Reading the interface of a minibinder against a bacterial DUF1249 protein

The starting design is a helical minibinder of 75 residues, modelled with its third and fourth helices lying across a bacterial DUF1249 domain-containing protein. Every structure and binding effect described here comes from computation, not from a laboratory test.

Target sequence: MENKEKYLELKEFHFLCEKNYLLFSQLLPDLQKEKTLSFGIPLGNFKLNEVSIYLSEVSKFTSDIKICFSAELSEKIEIEVRLYHEAKMCEVIRFQGFHQSLISIFPSKIKFGFTKDEKFQWNSFLNKFLIICKESGRSLENFIPSRI

Starting binder: MLSEDELERLREIFRRHKIDPRGAEEALARVASMVARGRIDRAKAAVYLKMQLGLDKEQFDEVAEVLKEGWEEAA

Predicted complex (target, then binder):
């Protein structure tokens, strides 16, 4: 009974890590090549908030992504993610600035559940954040609309 | 399937890096079972071990090298 519950929780966490990797692969055309990307997304009641994504190669098997954006009142948020390319999984390895009220940046149609497991919570936040980036990302440069 | 040779090579990595032996054996047993049941592949097994044991970048690379050898046999 207890082992079955722990296994189901781990399976859910692994699946979340796989979904986030897939979302990154949809946002960034080559996850194994270093790059920097900046774009705007609507967060909370704002029309556009700048998001910067820095992708760097860490080792033969892994790359790291750093996501930077500003929350309400100029609060800076940094999310560091490690990509495991062979497994097609990723995980948040550091989340600077996380707090429960941060979820207010999500549109009401995006549900965000709370859990006591900090790593699960960080990766769940990343999942919803990446969905917003994919669905609502817009170019900030040269007044030329683009798909992100 | 993880072979006994692969499992022993992983144990040597964990021993060298002073990973808690009880935690390491528990994680290896769980990962080996999941691979044997077709629930995860060998690449995902390496990530599972990283997550369960808190491996750093260097330690993960060593684990991945051991498990990568099984990838070459594919076909």

On the binder's third helix, Lys44 and Lys50 form salt bridges with target Glu18 and Glu91, while Val47, Tyr48 and Met51 cover a patch that includes target Leu10, Phe13, His14, Tyr84 and Met89. The fourth helix sets Phe60 against target Thr62 and Tyr84, and surrounds target Phe61. Each mutant carries replacements in the binder and is compared with the template, the best design so far.

Is the R39K, M51E, D61I mutant a weaker or stronger partner for the target? Prediction: much weaker, with no reliable pose. In the template, Arg39 hydrogen-bonds to target Tyr7, Met51 rests on target Phe13 and Glu91, and Asp61 hydrogen-bonds to target Ser59. Isoleucine cannot make that last bond, and a glutamate at 51 might repel target Glu91, but the effects cannot be separated.

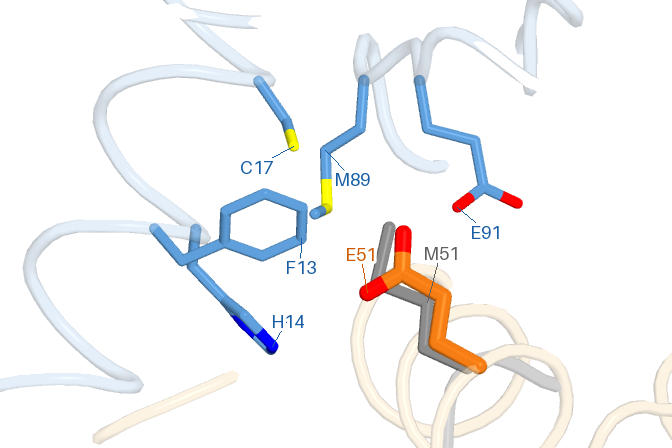
M51E, overlaid on the template's pose near target Phe13, His14 and Glu91, with the old side chain gray, the new one orange and target residues blue. Throughout, dashed lines are the polar contacts of just the one model drawn; only those that persist from model to model count as bonds in the text.

Does the K57W mutant gain or lose affinity? Prediction: it loses a great deal, and no dependable pose emerges. Lys57, on the fourth helix, lies against target Val58 and Arg82. A rigid indole may not fit where a flexible chain does.

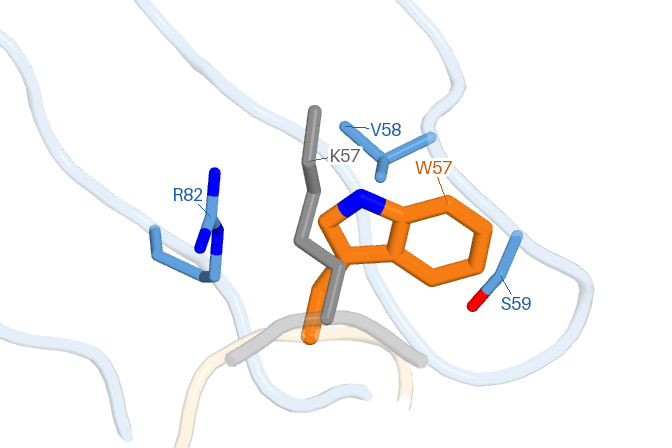
K57W near target Val58, Ser59 and Arg82.

Is the M34E mutant worth synthesizing for tighter binding? Prediction: yes, likely worth it. Met34, on the second helix, leans on target Tyr7, whereas the glutamate makes no lasting contact, and binder Arg39 loses its hydrogen bond to that tyrosine. These contacts do not explain the gain. The mutant becomes the template.

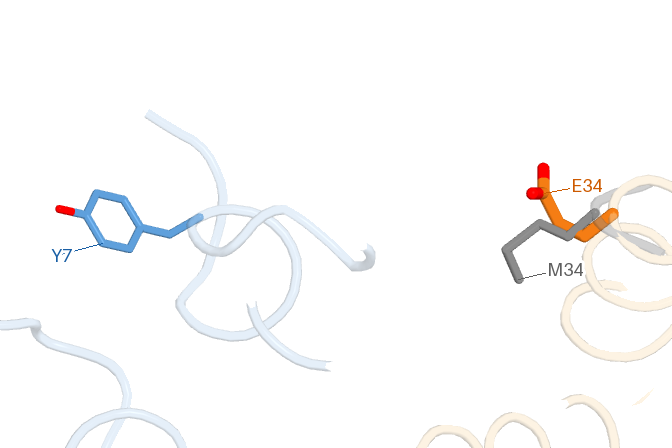
M34E near target Tyr7.

Where does the V35G, M51S, W71R mutant stand against the template in binding? Prediction: behind it. Serine gives up the packing of Met51 on target Phe13 and Glu91. Arg71 trades the tryptophan's contact with target Phe61 for a salt bridge to target Glu86. Position 35 stays off the interface, though glycine may loosen its helix. Any of these could contribute.

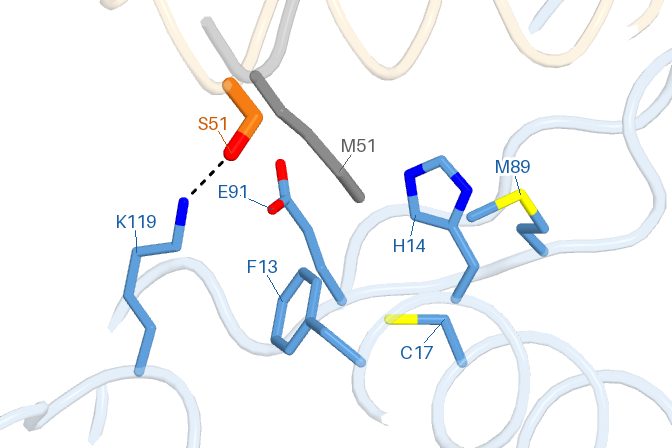
M51S near target Phe13, Glu91 and Lys119.

Suppose R30Y, Q52L and A64H are introduced together. What happens to binding? Prediction: it likely improves. Arg30 only grazes target Leu10, while Tyr30 settles against target Tyr7. Gln52 has no stable partner, while Leu52 packs on both of those residues. His64 keeps the alanine's contact with target Phe61 and reaches target Glu86. Binder Glu34 also now pairs with target Lys11. Better cover of the nonpolar face of the target's first helix is a plausible reason for the gain, and all three replacements enter the template.

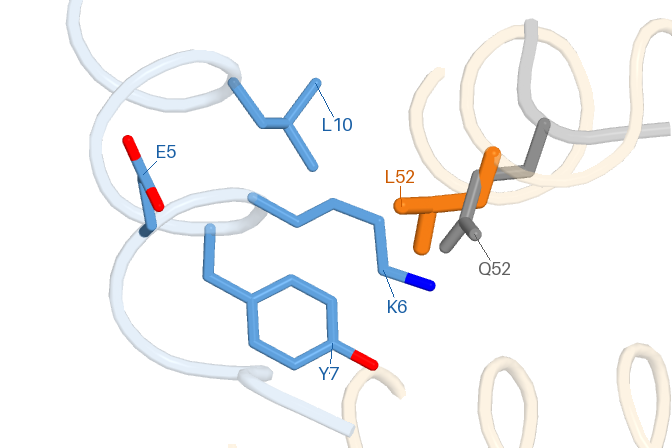
Q52L near target Lys6, Tyr7 and Leu10.

Does A43K impair binding? Prediction: yes, severely. Ala43, on the third helix, sits against target Glu86 and Ala87, and the lysine does the same without forming a salt bridge. So similar a set of contacts leaves the drop unexplained.

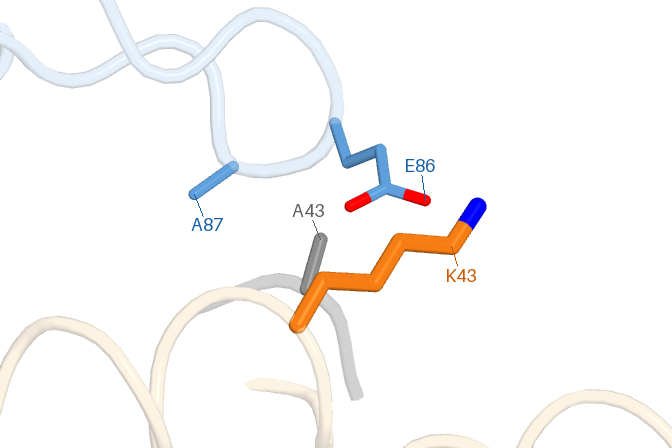
A43K near target Glu86 and Ala87.

Is the K50N, M51Q, F60L mutant a weaker or stronger partner? Prediction: far weaker, it appears. Asn50 exchanges the salt bridge with target Glu91 for a hydrogen bond to target Tyr84. Gln51 hydrogen-bonds to target His14 and Glu91 but leaves target Leu10, and Leu60 keeps target Tyr84 but loses Thr62. The new hydrogen bonds may not repay the lost charge pairing and packing.

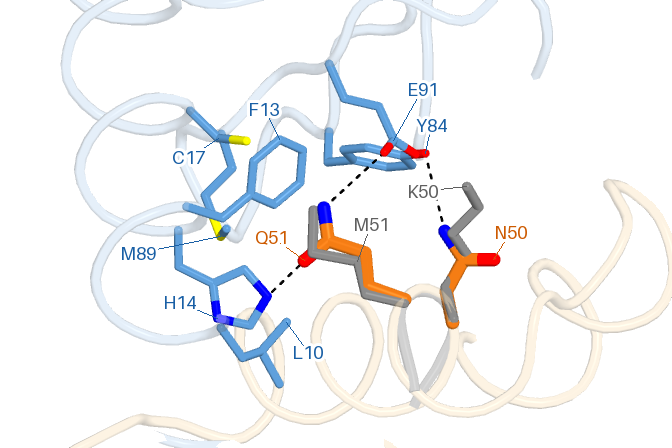
M51Q and K50N near target Phe13, His14, Tyr84 and Glu91.

Does the E26R, K44S, H64E mutant gain or lose affinity? Prediction: it loses heavily, and the binder shifts position. Arg26 rests on target Lys6, which Glu26 only brushes. Serine is too short and uncharged to keep the salt bridge from Lys44 to target Glu18, and the hydrogen bond to the backbone of target Ala87 goes too. Glu64 lets go of target Phe61 and Glu86. Losing anchors on both main helices may be what moves the binder.

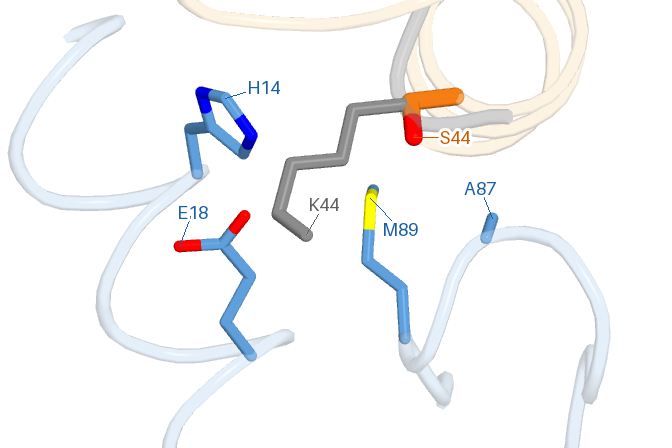
K44S near target His14, Glu18, Ala87 and Met89.

Is the L52A mutant worth making for tighter binding? Prediction: no, it probably binds far worse. Alanine cannot reach target Tyr7 and Leu10 as leucine does, and binder Lys44, Tyr48 and Met51 each lose an interaction with the same target helix. This single replacement suggests that Leu52 both fills a nonpolar spot and steadies its neighbors.

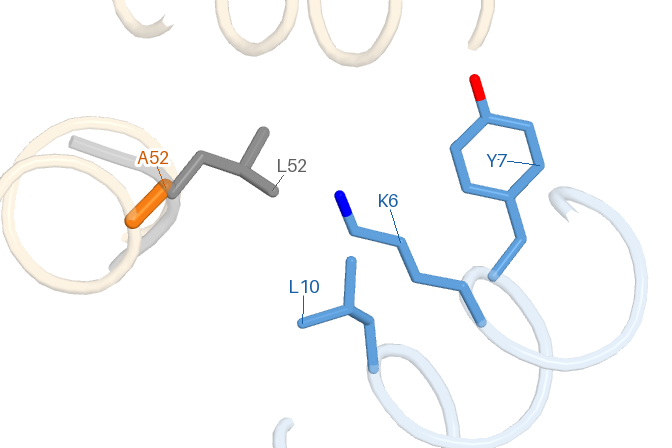
L52A near target Lys6, Tyr7 and Leu10.

Where does the V47L, F60V, D61A mutant stand in binding? Prediction: far behind the template, in a shifted pose. Leu47 touches target Tyr84 and Met89 just as valine does. Val60, however, loses the phenylalanine's hold on target Thr62 and Tyr84, and Ala61 cannot hydrogen-bond to target Ser59. The shorter side chains may leave the fourth helix poorly supported.

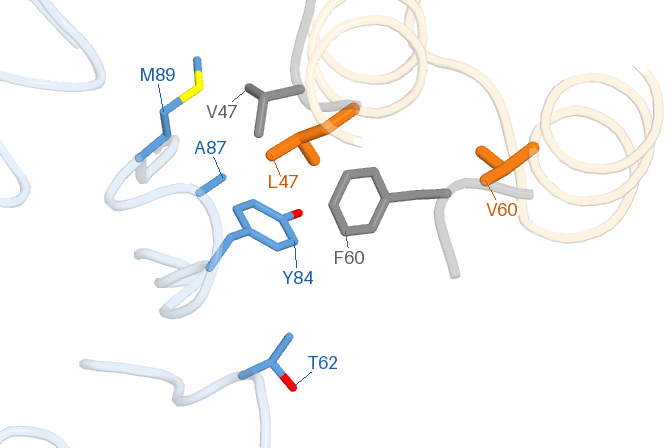
V47L and F60V near target Thr62, Tyr84 and Met89.

What would V47L, L52F and K68L together do to binding? Prediction: it would probably weaken sharply, with no trustworthy pose. In the template, Val47 fits against target Tyr84 and Met89, Leu52 against target Tyr7 and Leu10, and Lys68 pairs with target Glu86. Larger side chains could crowd the first two sites, and leucine cannot form a salt bridge, but no single cause is isolated.

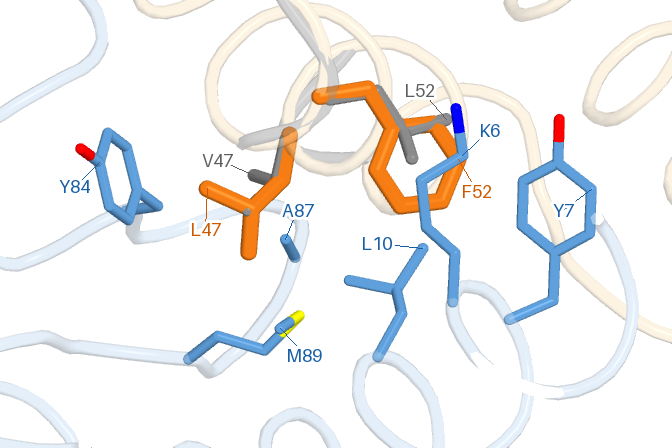
L52F and V47L, overlaid on the template's pose near target Tyr7, Leu10, Tyr84 and Met89.

Does H64Y impair binding? Prediction: yes, binding is impaired. Like histidine, tyrosine lies on target Phe61, and it even hydrogen-bonds to target Glu86. Yet binder Asp61 loses its bond to target Ser59, so the longer side chain may nudge the fourth helix out of place.

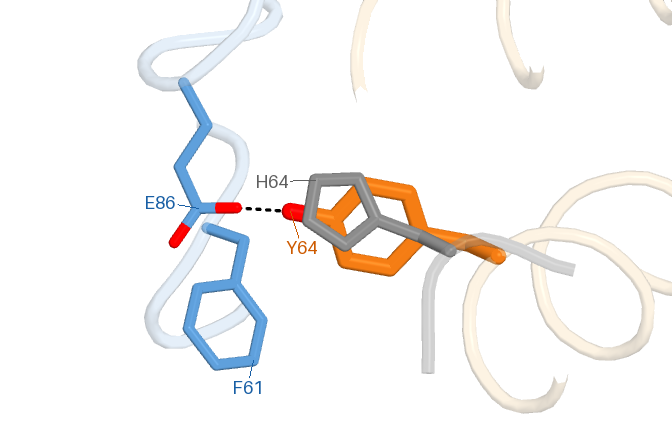
H64Y near target Phe61 and Glu86.

Is the E26Y, Y30L, A43K mutant a weaker or stronger partner? Prediction: much weaker. Tyr26 makes firmer contact with target Asn3 than the glutamate does, and Leu30 takes over the packing on target Tyr7. Lys43 touches target Glu86 but no longer Ala87, and binder Glu34 parts from target Lys11. A43K does badly alone on this template, so it may account for much of the loss.

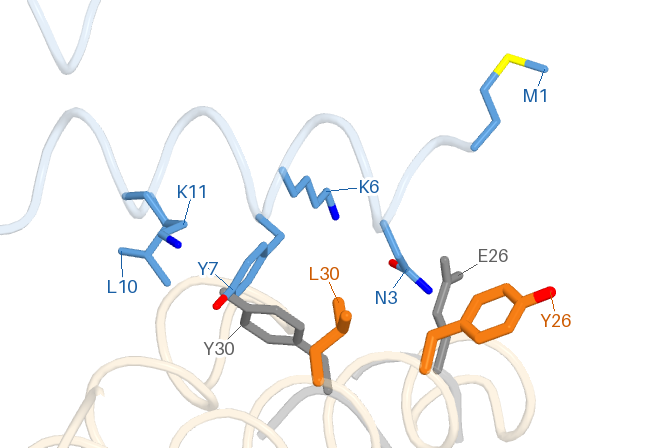
E26Y and Y30L near target Asn3, Lys6 and Tyr7.

Does the M51A mutant gain or lose affinity? Prediction: neither; affinity is about the same. Methionine packs on target Leu10, Phe13 and Glu91, while alanine only skims target Leu10 and His14. New packing of binder Lys44 on target Met89 and binder Lys50 on target Tyr84 may compensate. A residue can touch a lot of the target and still be dispensable.

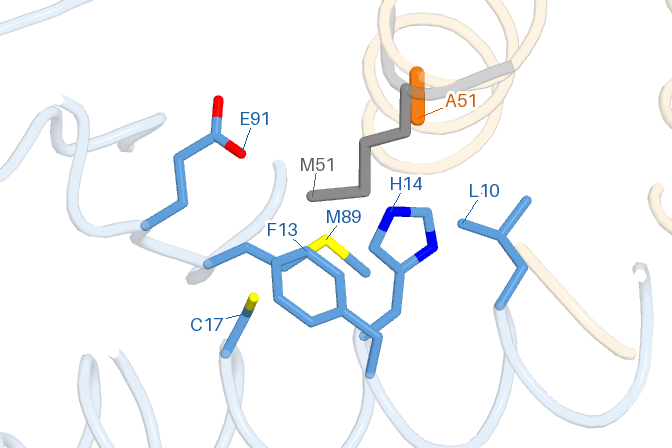
M51A near target Leu10, Phe13, His14 and Glu91.

Is the Y30H, Y48F, D61N mutant worth synthesizing? Prediction: no, it probably binds worse. His30 stays on target Tyr7. Phe48 keeps its packing and adds target Met89, but lacks the hydroxyl that bonds Tyr48 to target His14. Asn61 loses the bond to target Ser59, and the bridge from binder Glu34 to target Lys11 disappears. Together these polar losses may explain the decline.

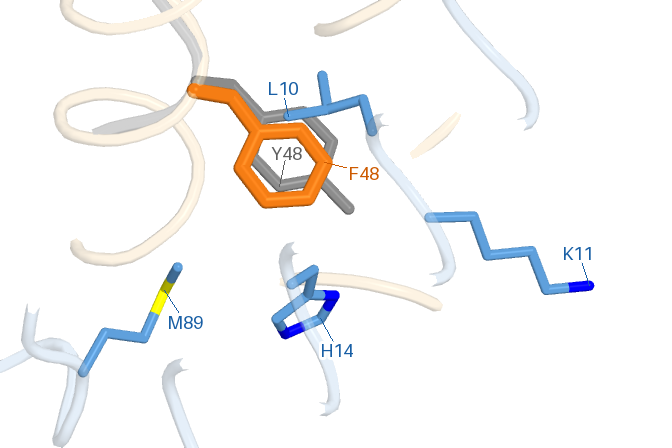
Y48F near target Leu10, His14 and Met89.

Where does the L10I, A43K, M51H mutant stand in binding? Prediction: ahead of the template. Binder position 10, on the first helix, stays away from the target, and Lys43 only grazes target Glu86 and Ala87. His51 keeps the methionine's packing on target Leu10, Phe13 and Glu91 and adds hydrogen bonds to target His14 and Glu91. A ring that both packs and bonds seems suited to this mixed surface, though its share of the gain is not isolated. The cost of A43K evidently depends on context. All three replacements are carried forward.

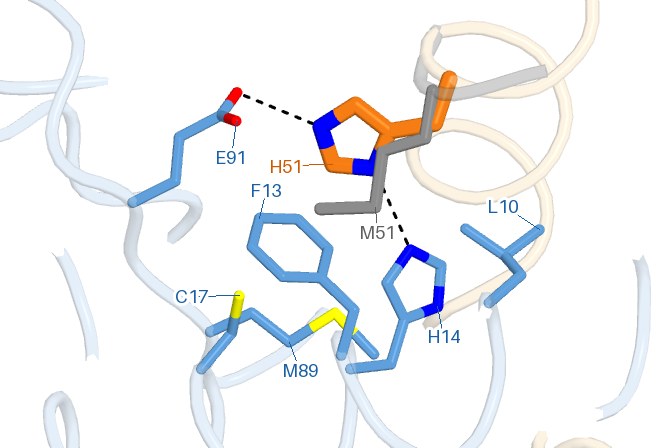
M51H near target Leu10, Phe13, His14 and Glu91.

Suppose L7K is introduced. What happens to binding? Prediction: probably little change. Neither leucine nor lysine at this first-helix position makes lasting contact with the target, which is likely why. The template keeps Leu7.

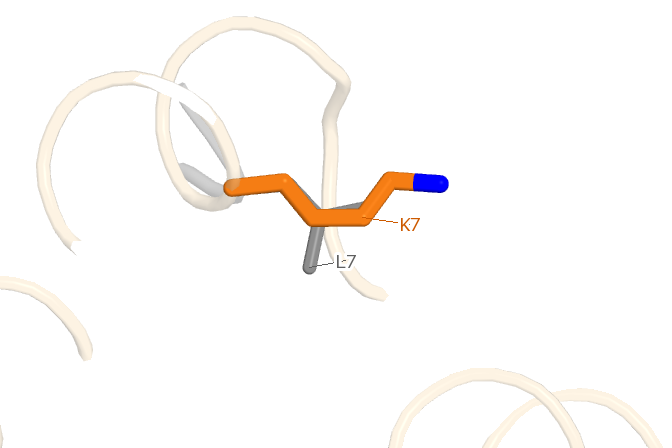
L7K, with no target residue close enough to be drawn.

Does K44E impair binding? Prediction: yes. Lys44 pairs with target Glu18 and hydrogen-bonds to the backbone of target Ala87. Glutamate still touches target Met89, but loses those interactions and puts a negative charge beside target Glu18. Turning attraction into repulsion is the likely cause.

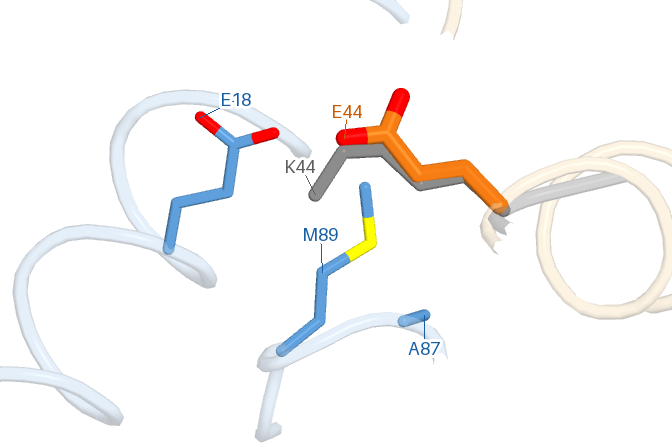
K44E near target Glu18, Ala87 and Met89.

The best design overall carries L10I, R30Y, M34E, A43K, M51H, Q52L and A64H. It has a confidently modelled interface and is predicted to bind far better than the start.

Final binder: MLSEDELERIREIFRRHKIDPRGAEEALAYVASEVARGRIDRKKAAVYLKHLLGLDKEQFDEVHEVLKEGWEEAA

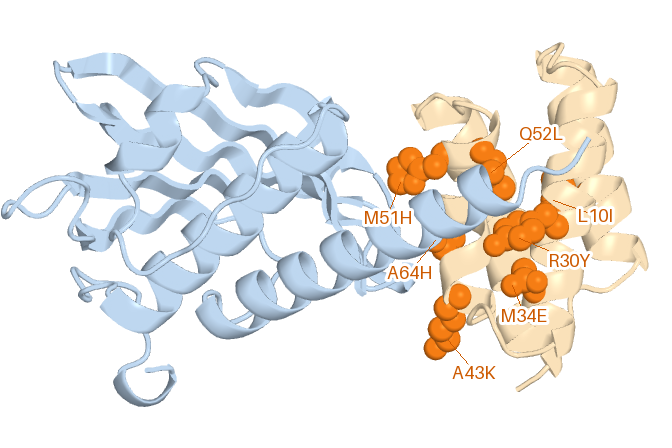
The whole final complex, with the target pale blue, the binder pale orange and the side chains that differ from the start as orange spheres.

For this target, the predictions favor an interface carried by the binder's third and fourth helices. The clearest preferences are leucine at 52, covering target Tyr7 and Leu10, and lysine at 44, facing target Glu18. Between them, position 51 tolerates alanine, but the best design uses histidine to combine packing with hydrogen bonds. On the fourth helix, the predictions prefer lysine to tryptophan at 57, and histidine to tyrosine at 64, against target Phe61.

Mutants with several replacements give softer support to other binder residues: Val47 and Phe60 around target Tyr84, Tyr48 on target His14, Lys50 and Lys68 opposite target Glu91 and Glu86, Asp61 bonded to target Ser59, and Tyr30 on target Tyr7. Glutamate at 34 is favored too, and pairs with target Lys11 in the final model. The predictions argue against placing acids beside the target's glutamates, shrinking the side chains at 52 and 60, and adding bulk at 57 or going beyond histidine at 64. They favor lysine at 43 only in the company of binder Ile10 and His51.